Scientist: One tyrosine, in a target loop rich in aromatic residues, touches both chains of this antibody Fv. The target is a RelE/ParE family toxin from a type II toxin-antitoxin system in Flavobacteriaceae.

Target sequence: MGVYKLSSKASVDIAEIFEYGISKFGLNQARYYLKEMEECFTMLPVRPELRREAFYLYKSLYRYRFKSHVIFYTLDGNEAFIIRVLGQYMDFSKHI

Starting Fv: VH: EVQLVESGGVLVKPGGSLKLSCAASGFPLSNYLMSWVRQTPEKRLEWVATIDLIFGGTYYTDDVKGRFTVSRDNARNNLFLQMSHLRSEDTGIYYCSRVDFDTISLFWGRGTTLTVSS VL: DIQMTQSPTSLSVSVGETVTITCRISENAKKYLAWYQQKEGKSPQLLVYAASNLADGVPSRFSGSGSGTQYSLKINSLQSEDFGNYYCQHIYEGTVTFGGGTKVEIK

Backbone model:
């Protein structure tokens, strides 16, 4: 497995995902989701065939869909630099 | 259901100012590349401005630099286009658009019509 | 600056004919090229993305092709509901570029 680093914005993104997960699904489910996400971060540098280019945003930027989120990252050898982790959907309509 | 609903288009005299709004629903707009695109009376599509999801960077077509500002309100899920020093060439239908992650293509709002005329 | 040239600018065709619209771009678009249809009074709607993939619900008589600097949209056996304006579009590093448009009119 590879290694990873988080940008400061990615760290905030992950914290917000965790907080939301606790409020909607409970602590155990939120912890499990983050555990799987971290495993994904360590996989990305060693599985380059899974990456998708995000050149419509920035040169050398890649993206990977992890469940309901998209991971934006760059690669340097065996290391992924996680730039953002962003949710694709907002569940506002389901609260009604 | 993903929706983009623009508002604020009116008749304005040259030199005037106006703010367009776009209400997004069904997705968090701050997590997408969001753009304003206008359609001229001649039916040409012209990109106006973009705000990106990574750091909130803003990009403008040369024609509008210094006159237009794109911004967003993440809490209300709204995108804005603040316009000043309006010209007759700014006349058109203004669309809010979202760039899709998978297709790298635009999802279009319904548009709002701006007319700049004396 | 990216330049996109779309041709023809207009077409007058009969139902059942095959139509080809081309889009030439000044740089390698790397297949990040989309096609839209706009009917009178409506917003543009996605037909093709990534040069050759049909969007959901688009009839199979539409097809996209191309690579590098040249791309095409083909309409086989054109139907009466296919009239309208067609646009190609590219996006790169936050900027969006459109072709000049093609008006398709039914005889």

Colleague: That is Tyr56, and beside its loop lie strands carrying Arg63, Phe72 and Arg84. Numbering is sequential along each chain; H: and L: mark the antibody's heavy and light chains, and unprefixed residues are the target's. All structures and binding effects here are model predictions, and experiments might disagree.

Scientist: Each round edits the best design so far, the reference. We begin with H:I54M and H:F101W. H:Ile54 nestles among Leu57, Tyr58, Leu61, Phe72 and Arg84, while H:Phe101 touches Val70, Phe72 and Gln88. What happens?

Colleague: The variant scores far below the starting design, with no reliable placement on the target. Longer methionine or bulkier tryptophan may overfill a close fit.

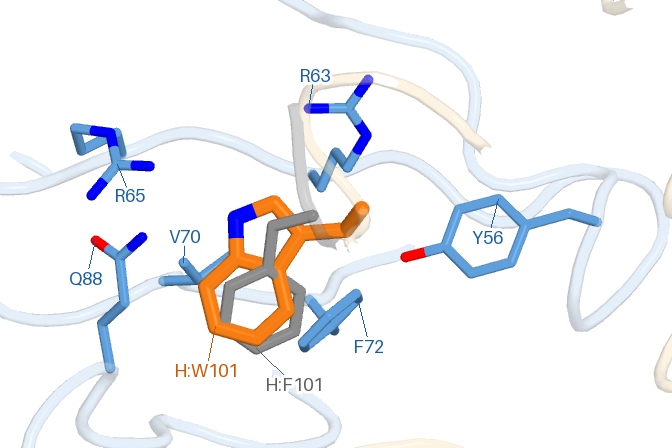
H:F101W is overlaid on the earlier pose near Val70, Phe72 and Gln88, with the old side chain gray, the new one orange and target residues blue. These views use one predicted model apiece and draw its polar contacts as dashes; the text follows the consensus of the predictions, so the two can differ.

Scientist: What about L:I91V and L:Y92V? The old residues rest against Tyr56 and Phe55, respectively.

Colleague: This is a better predicted binder and becomes the reference. Both valines keep those partners and L:Lys30 reaches Phe55, though hydrogen bonds from L:Tyr32 to Glu53 and L:Glu93 to the Lys59 backbone disappear. Smaller side chains may let the aromatic loop settle more comfortably.

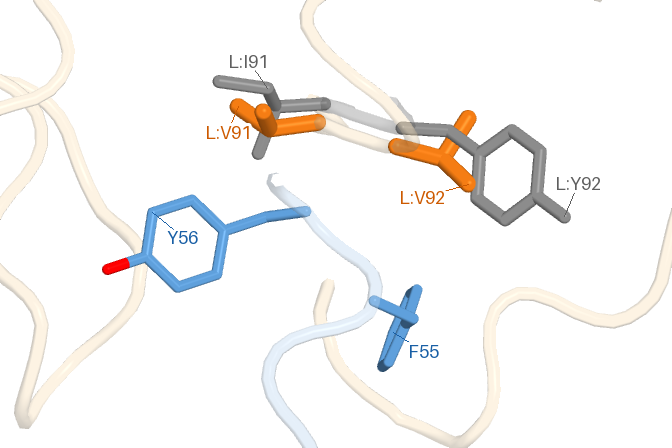
L:Y92V and L:I91V are shown beside Phe55 and Tyr56.

Scientist: Next come H:D52T and L:H90F. H:Asp52 hydrogen-bonds to Tyr58, and L:His90 only grazes Phe55.

Colleague: The pair scores far below the reference, and the pose becomes uncertain. Threonine lacks the carboxylate that suits a tyrosine hydroxyl, although the light-chain edit could also be responsible.

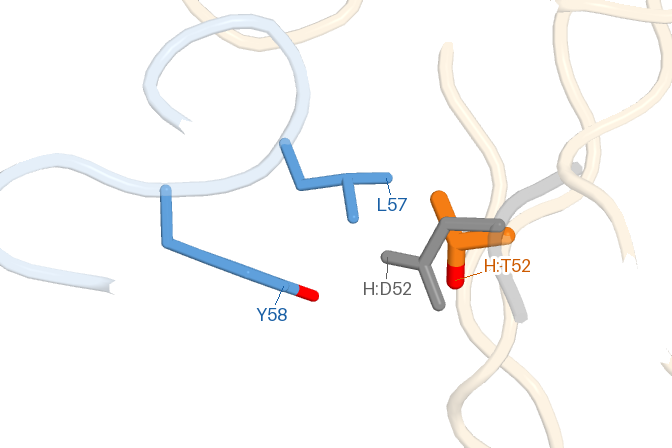
H:D52T is laid onto the earlier pose near Leu57 and Tyr58.

Scientist: And H:N31S with L:Y32I? H:Asn31 touches Leu86 and hydrogen-bonds to the Gly87 backbone; L:Tyr32 now leans on Phe55.

Colleague: They give a much poorer predicted binder with no dependable pose. Serine may be too short to reach that backbone, and isoleucine gives up an aromatic face.

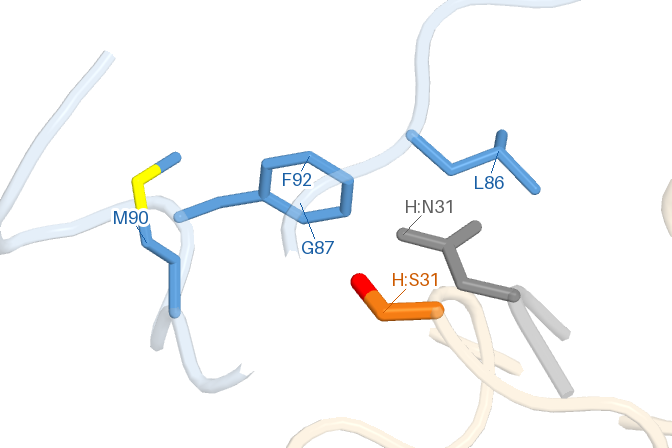
H:N31S is shown near Leu86 and Gly87.

Scientist: H:N31R changes the same partner of Leu86 and Gly87. It comes with H:F55N, at a ring lying against Tyr58.

Colleague: This scores far below the reference and cannot be placed with confidence. With serine and arginine both in losing pairs, asparagine's reach may suit H:31, but neither edit is tested alone.

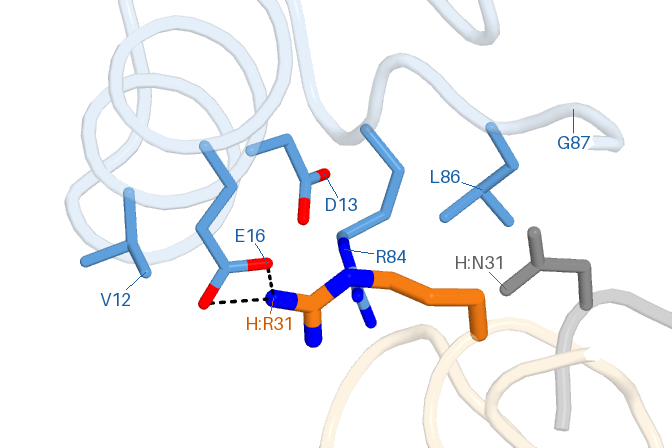
H:N31R is shown with Asp13, Glu16, Arg84, Leu86 and Gly87.

Scientist: Now take H:V99A, H:F101N and L:E93Q. H:Val99 touches Tyr56, and H:Phe101 meets Val70 and Gln88. L:Glu93 contacts Lys59, and its backbone pairs with those of Phe55 and Tyr56.

Colleague: The result is a far poorer predicted binder, without a trustworthy pose. Nonpolar surface and a negative charge near Lys59 go at once, so the cause is unclear.

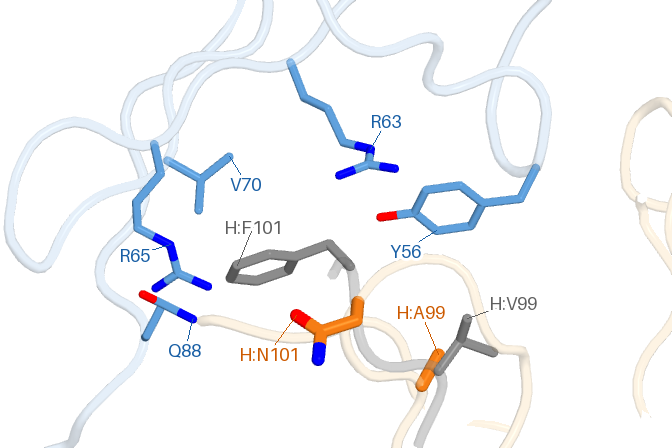
H:F101N and H:V99A are overlaid on the earlier pose around Tyr56, Arg63 and Val70.

Scientist: What if H:F101N, replacing that ring by Val70 and Gln88, comes with H:L53P? H:Leu53 touches Leu57, Phe72 and Leu86, and its backbone bonds to Arg84.

Colleague: That scores far above the reference and replaces it. H:Asn101 adds a hydrogen bond to Tyr56 while keeping the backbone bond to Arg63. H:Pro53 gives up Phe72 but retains the other partners, and H:Phe55 gains Ile83. Proline may stiffen its loop while the amide satisfies Tyr56. I can't divide the credit, but the asparagine's effect apparently depends on its company.

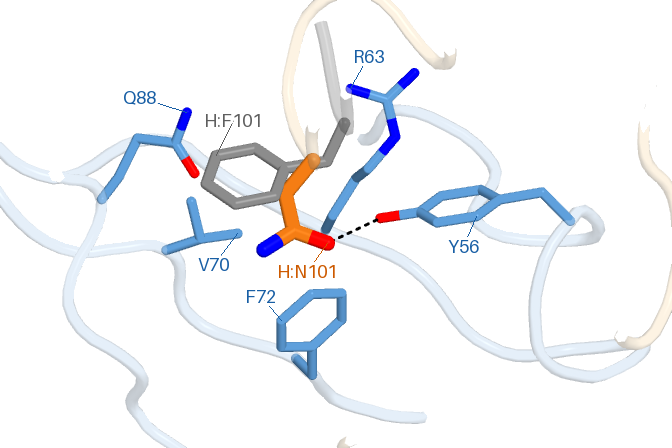
H:F101N is shown among Tyr56, Arg63, Val70, Phe72 and Gln88.

Scientist: The next round has H:P53L, restoring leucine by Leu57 and Leu86, and L:E93K, reversing the charge beside Lys59.

Colleague: It is a much poorer predicted binder. Leucine regains Phe72, but H:Phe55 loses Ile83, and L:Lys93 keeps its backbone bonds while leaving Lys59. Repulsion between lysines or a looser heavy-chain loop could explain it.

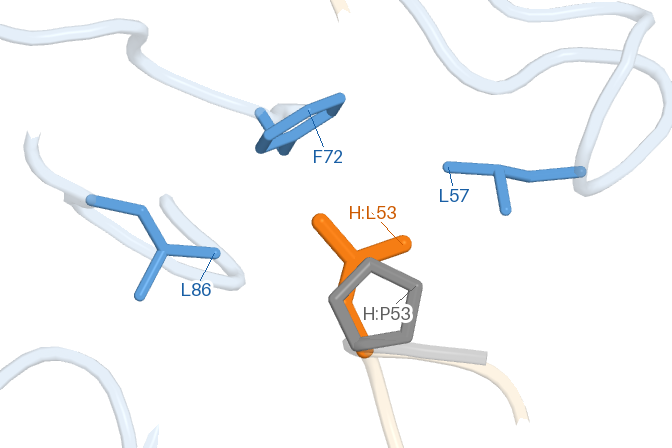
H:P53L is shown with Leu57, Phe72 and Leu86.

Scientist: How do H:Y32N, H:L33I and H:N101D fare? H:Tyr32 touches Gln88 and bonds to the Tyr89 backbone, H:Leu33 meets Leu57, and H:Asn101 bonds to Tyr56 and Arg63.

Colleague: Together they score far below the reference. H:Asp101 adds a salt bridge to Arg63 and H:Ile33 gains Tyr56, but H:Asn32 scarcely reaches Gln88. H:Pro53 also loses Leu57, and H:Val99 loses Tyr56. The lost packing may outweigh the new charge pair.

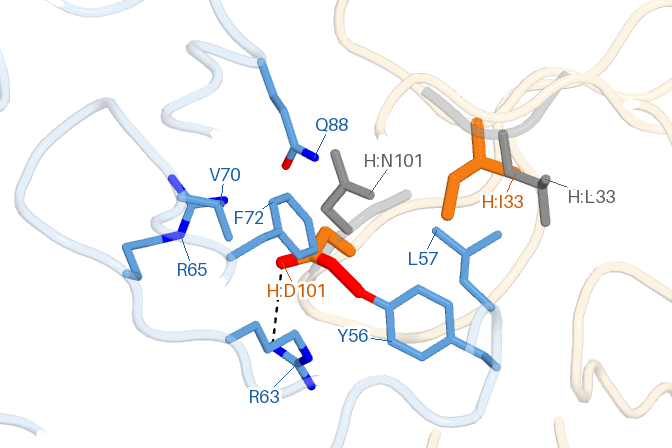
H:N101D and H:L33I are shown near Tyr56, Leu57 and Arg63.

Scientist: Then H:L33F and L:E93V? H:Leu33 touches Leu57, while L:Glu93 meets Lys59 and pairs with the loop backbone.

Colleague: The variant scores far below the reference. H:Phe33 finds no lasting partner, and L:Val93 touches Phe55 and Leu57 but loses the backbone pairing. H:Pro53 and H:Ile54 both leave Leu57, suggesting that the loop sits differently.

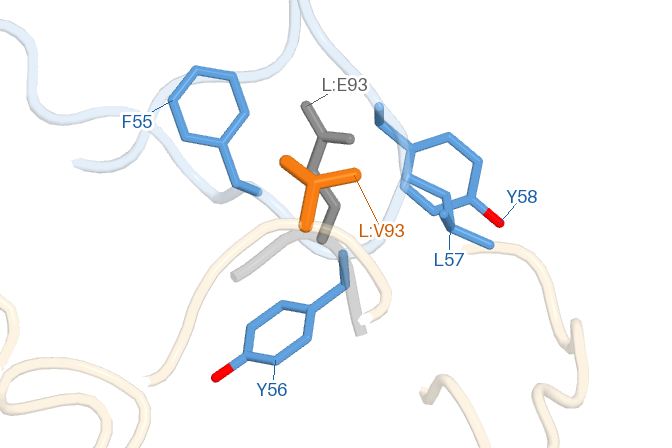
L:E93V is shown by Phe55, Tyr56, Leu57 and Tyr58, with the old binder laid onto the new pose.

Scientist: Consider H:P28L and H:D52Y. The proline rests on Tyr89, and the aspartate bonds to Tyr58.

Colleague: They make a far poorer predicted binder whose position is unresolved. Like threonine earlier, tyrosine removes the carboxylate, which hints that Tyr58 prefers a compact, charged acceptor. Losing the rigid proline may matter too.

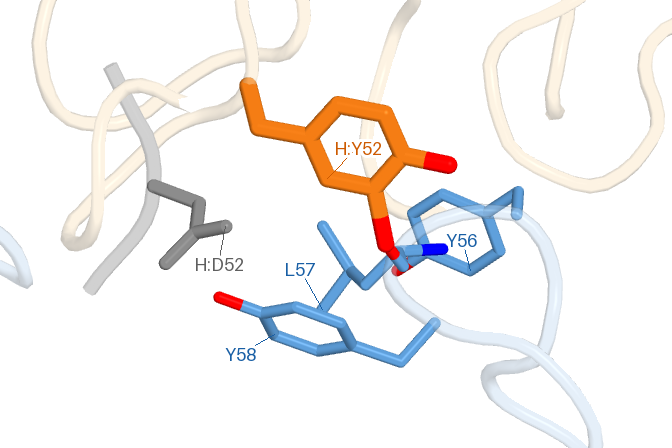
H:D52Y is shown beside Tyr56, Leu57 and Tyr58.

Scientist: What of H:I54L, H:F55V and H:I104Y? H:Ile54 fills the patch around Leu61 and Phe72, H:Phe55 spans Lys9, Tyr58 and Ile83, and H:Ile104 touches Tyr56 and Arg63.

Colleague: These score far below the reference, and no convincing pose emerges. Leucine, like methionine, lacks isoleucine's branch next to the backbone, so shape may matter at H:54. Shrinking H:55 or enlarging H:104 could equally be the cause.

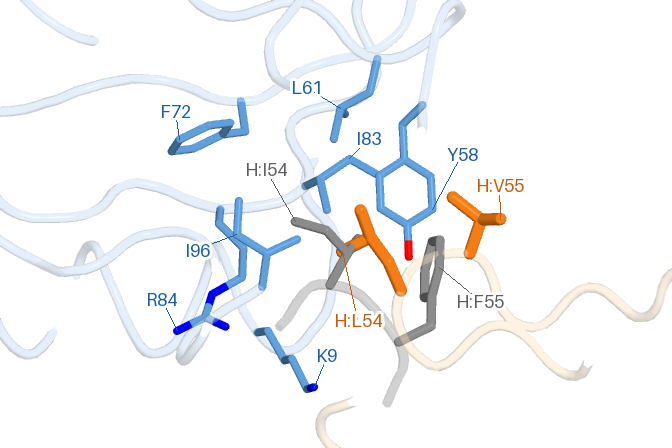
H:I54L and H:F55V are shown among Lys9, Tyr58, Leu61, Phe72, Ile83 and Arg84.

Scientist: Next are H:T103D and L:D56S. H:Thr103 has no consistent target partner, and L:Asp56 just brushes Lys94.

Colleague: This is a much poorer predicted binder with an uncertain pose. The old contacts don't explain so large a drop.

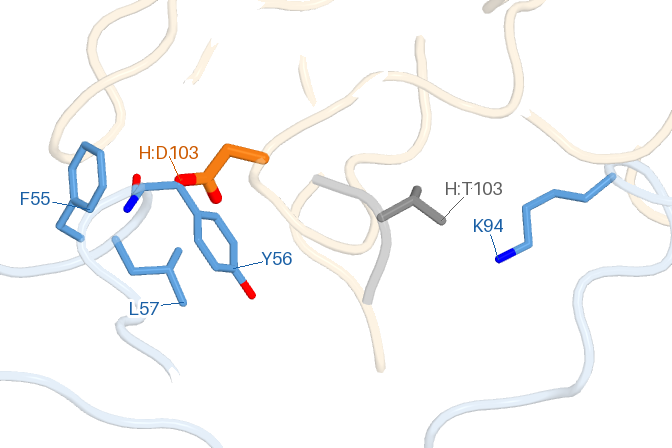
H:T103D is overlaid on the earlier pose, with Phe55, Tyr56, Leu57 and Lys94 drawn.

Scientist: And H:P28T with H:I104A? H:Pro28 meets Tyr89, and H:Ile104 meets Tyr56 and Arg63.

Colleague: The pair scores far below the reference. Threonine loses Tyr89, and alanine keeps only Tyr56. H:Asp102 gains a salt bridge to Arg63, but H:Val99 leaves Tyr56, and H:Asn101 now reaches that residue through a backbone hydrogen bond. Weaker enclosure of the tyrosine may contribute.

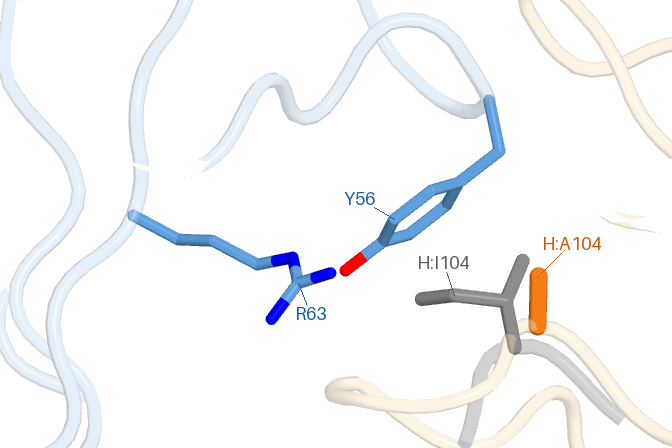
H:I104A is shown with Tyr56 and Arg63.

Scientist: What happens with H:Y32F, L:G94H and L:T95I? H:Tyr32 touches Gln88 and bonds to the Tyr89 backbone, L:Gly94 pairs with the Tyr56 backbone, and L:Thr95 has no regular contact.

Colleague: This scores above the reference and takes its place. L:His94 keeps the pairing, bonds to the Leu57 backbone and lies against Leu57 and Tyr58. H:Phe32 retains Gln88 without the Tyr89 bond, and L:Ile95 still has no steady partner. H:Pro53 loses Leu86, and H:Tyr59 its bond to Tyr58. Histidine's polar ring plausibly helps by both packing and hydrogen bonding, though it isn't isolated.

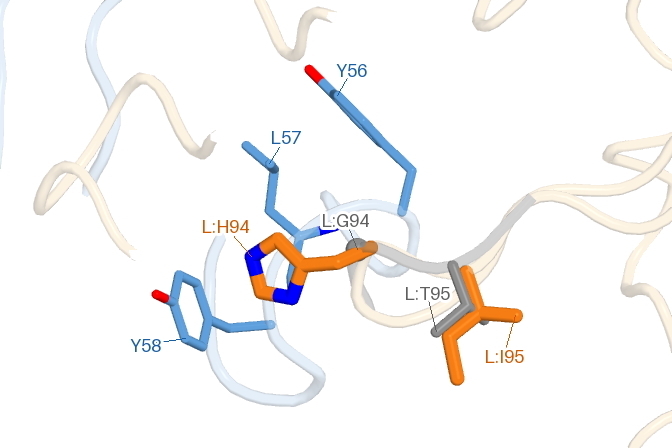
L:G94H and L:T95I are shown near Tyr56, Leu57 and Tyr58.

Scientist: How about H:F32L and H:D102F? H:Phe32 touches Gln88, while H:Asp102 forms a salt bridge with Arg65 and a backbone hydrogen bond with Arg52.

Colleague: The outcome is a far poorer predicted binder. Leucine loses Gln88, and H:Phe102 merely rests against Arg65. H:Asn101 also loses a hydrogen bond to Gln88, and H:Ile54 leaves Leu57. Removing an acid from among arginines is probably costly, as may be losing the ring at H:32.

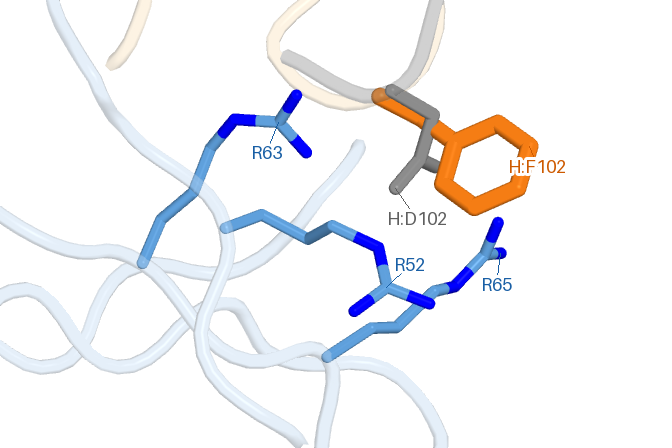
H:D102F is shown with Arg52, Arg63 and Arg65.

Scientist: Which design is best overall?

Colleague: The one carrying H:Y32F, H:L53P, H:F101N, L:I91V, L:Y92V, L:G94H and L:T95I. It is a far better predicted binder than the start, with a confidently modelled interface.

Final Fv: VH: EVQLVESGGVLVKPGGSLKLSCAASGFPLSNFLMSWVRQTPEKRLEWVATIDPIFGGTYYTDDVKGRFTVSRDNARNNLFLQMSHLRSEDTGIYYCSRVDNDTISLFWGRGTTLTVSS VL: DIQMTQSPTSLSVSVGETVTITCRISENAKKYLAWYQQKEGKSPQLLVYAASNLADGVPSRFSGSGSGTQYSLKINSLQSEDFGNYYCQHVVEHIVTFGGGTKVEIK

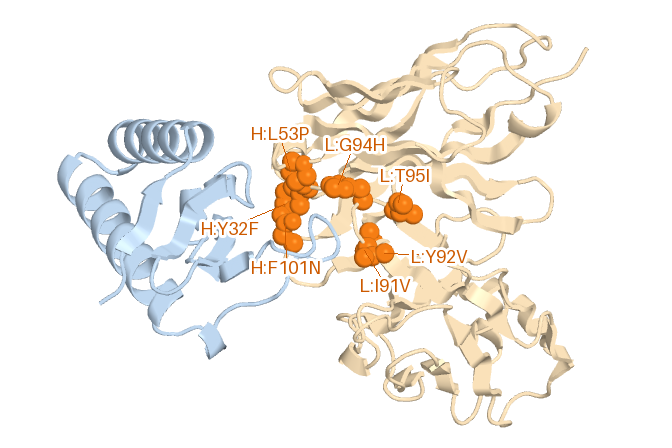
The whole final complex shows the target in pale blue, the binder in pale orange and side chains changed from the start as orange spheres.

Scientist: So what does this target want from a binder?

Colleague: The predictions favor a close grip on the loop from Phe55 to Lys59. Valines at L:91 and L:92 meet its rings, L:Glu93 and L:His94 pair with its backbone, and H:Asp52 bonds to Tyr58. H:Val99 and H:Ile104 give Tyr56 medium-sized nonpolar neighbors, while H:Asn101 offers it a neutral amide, favored alongside H:Pro53.

Toward the strands, they favor branched H:Ile54 in the hydrophobic patch, aromatic rings at H:32 and H:55, H:Asn31 at the Gly87 backbone and acidic H:Asp102 by Arg65, with H:Pro28 against Tyr89.

They disfavor variants that reshape H:54, remove the acids at H:52, H:102 or L:93, or trade packing for an extra salt bridge. Because every round combines edits, these preferences are firmer for combinations than for any single residue.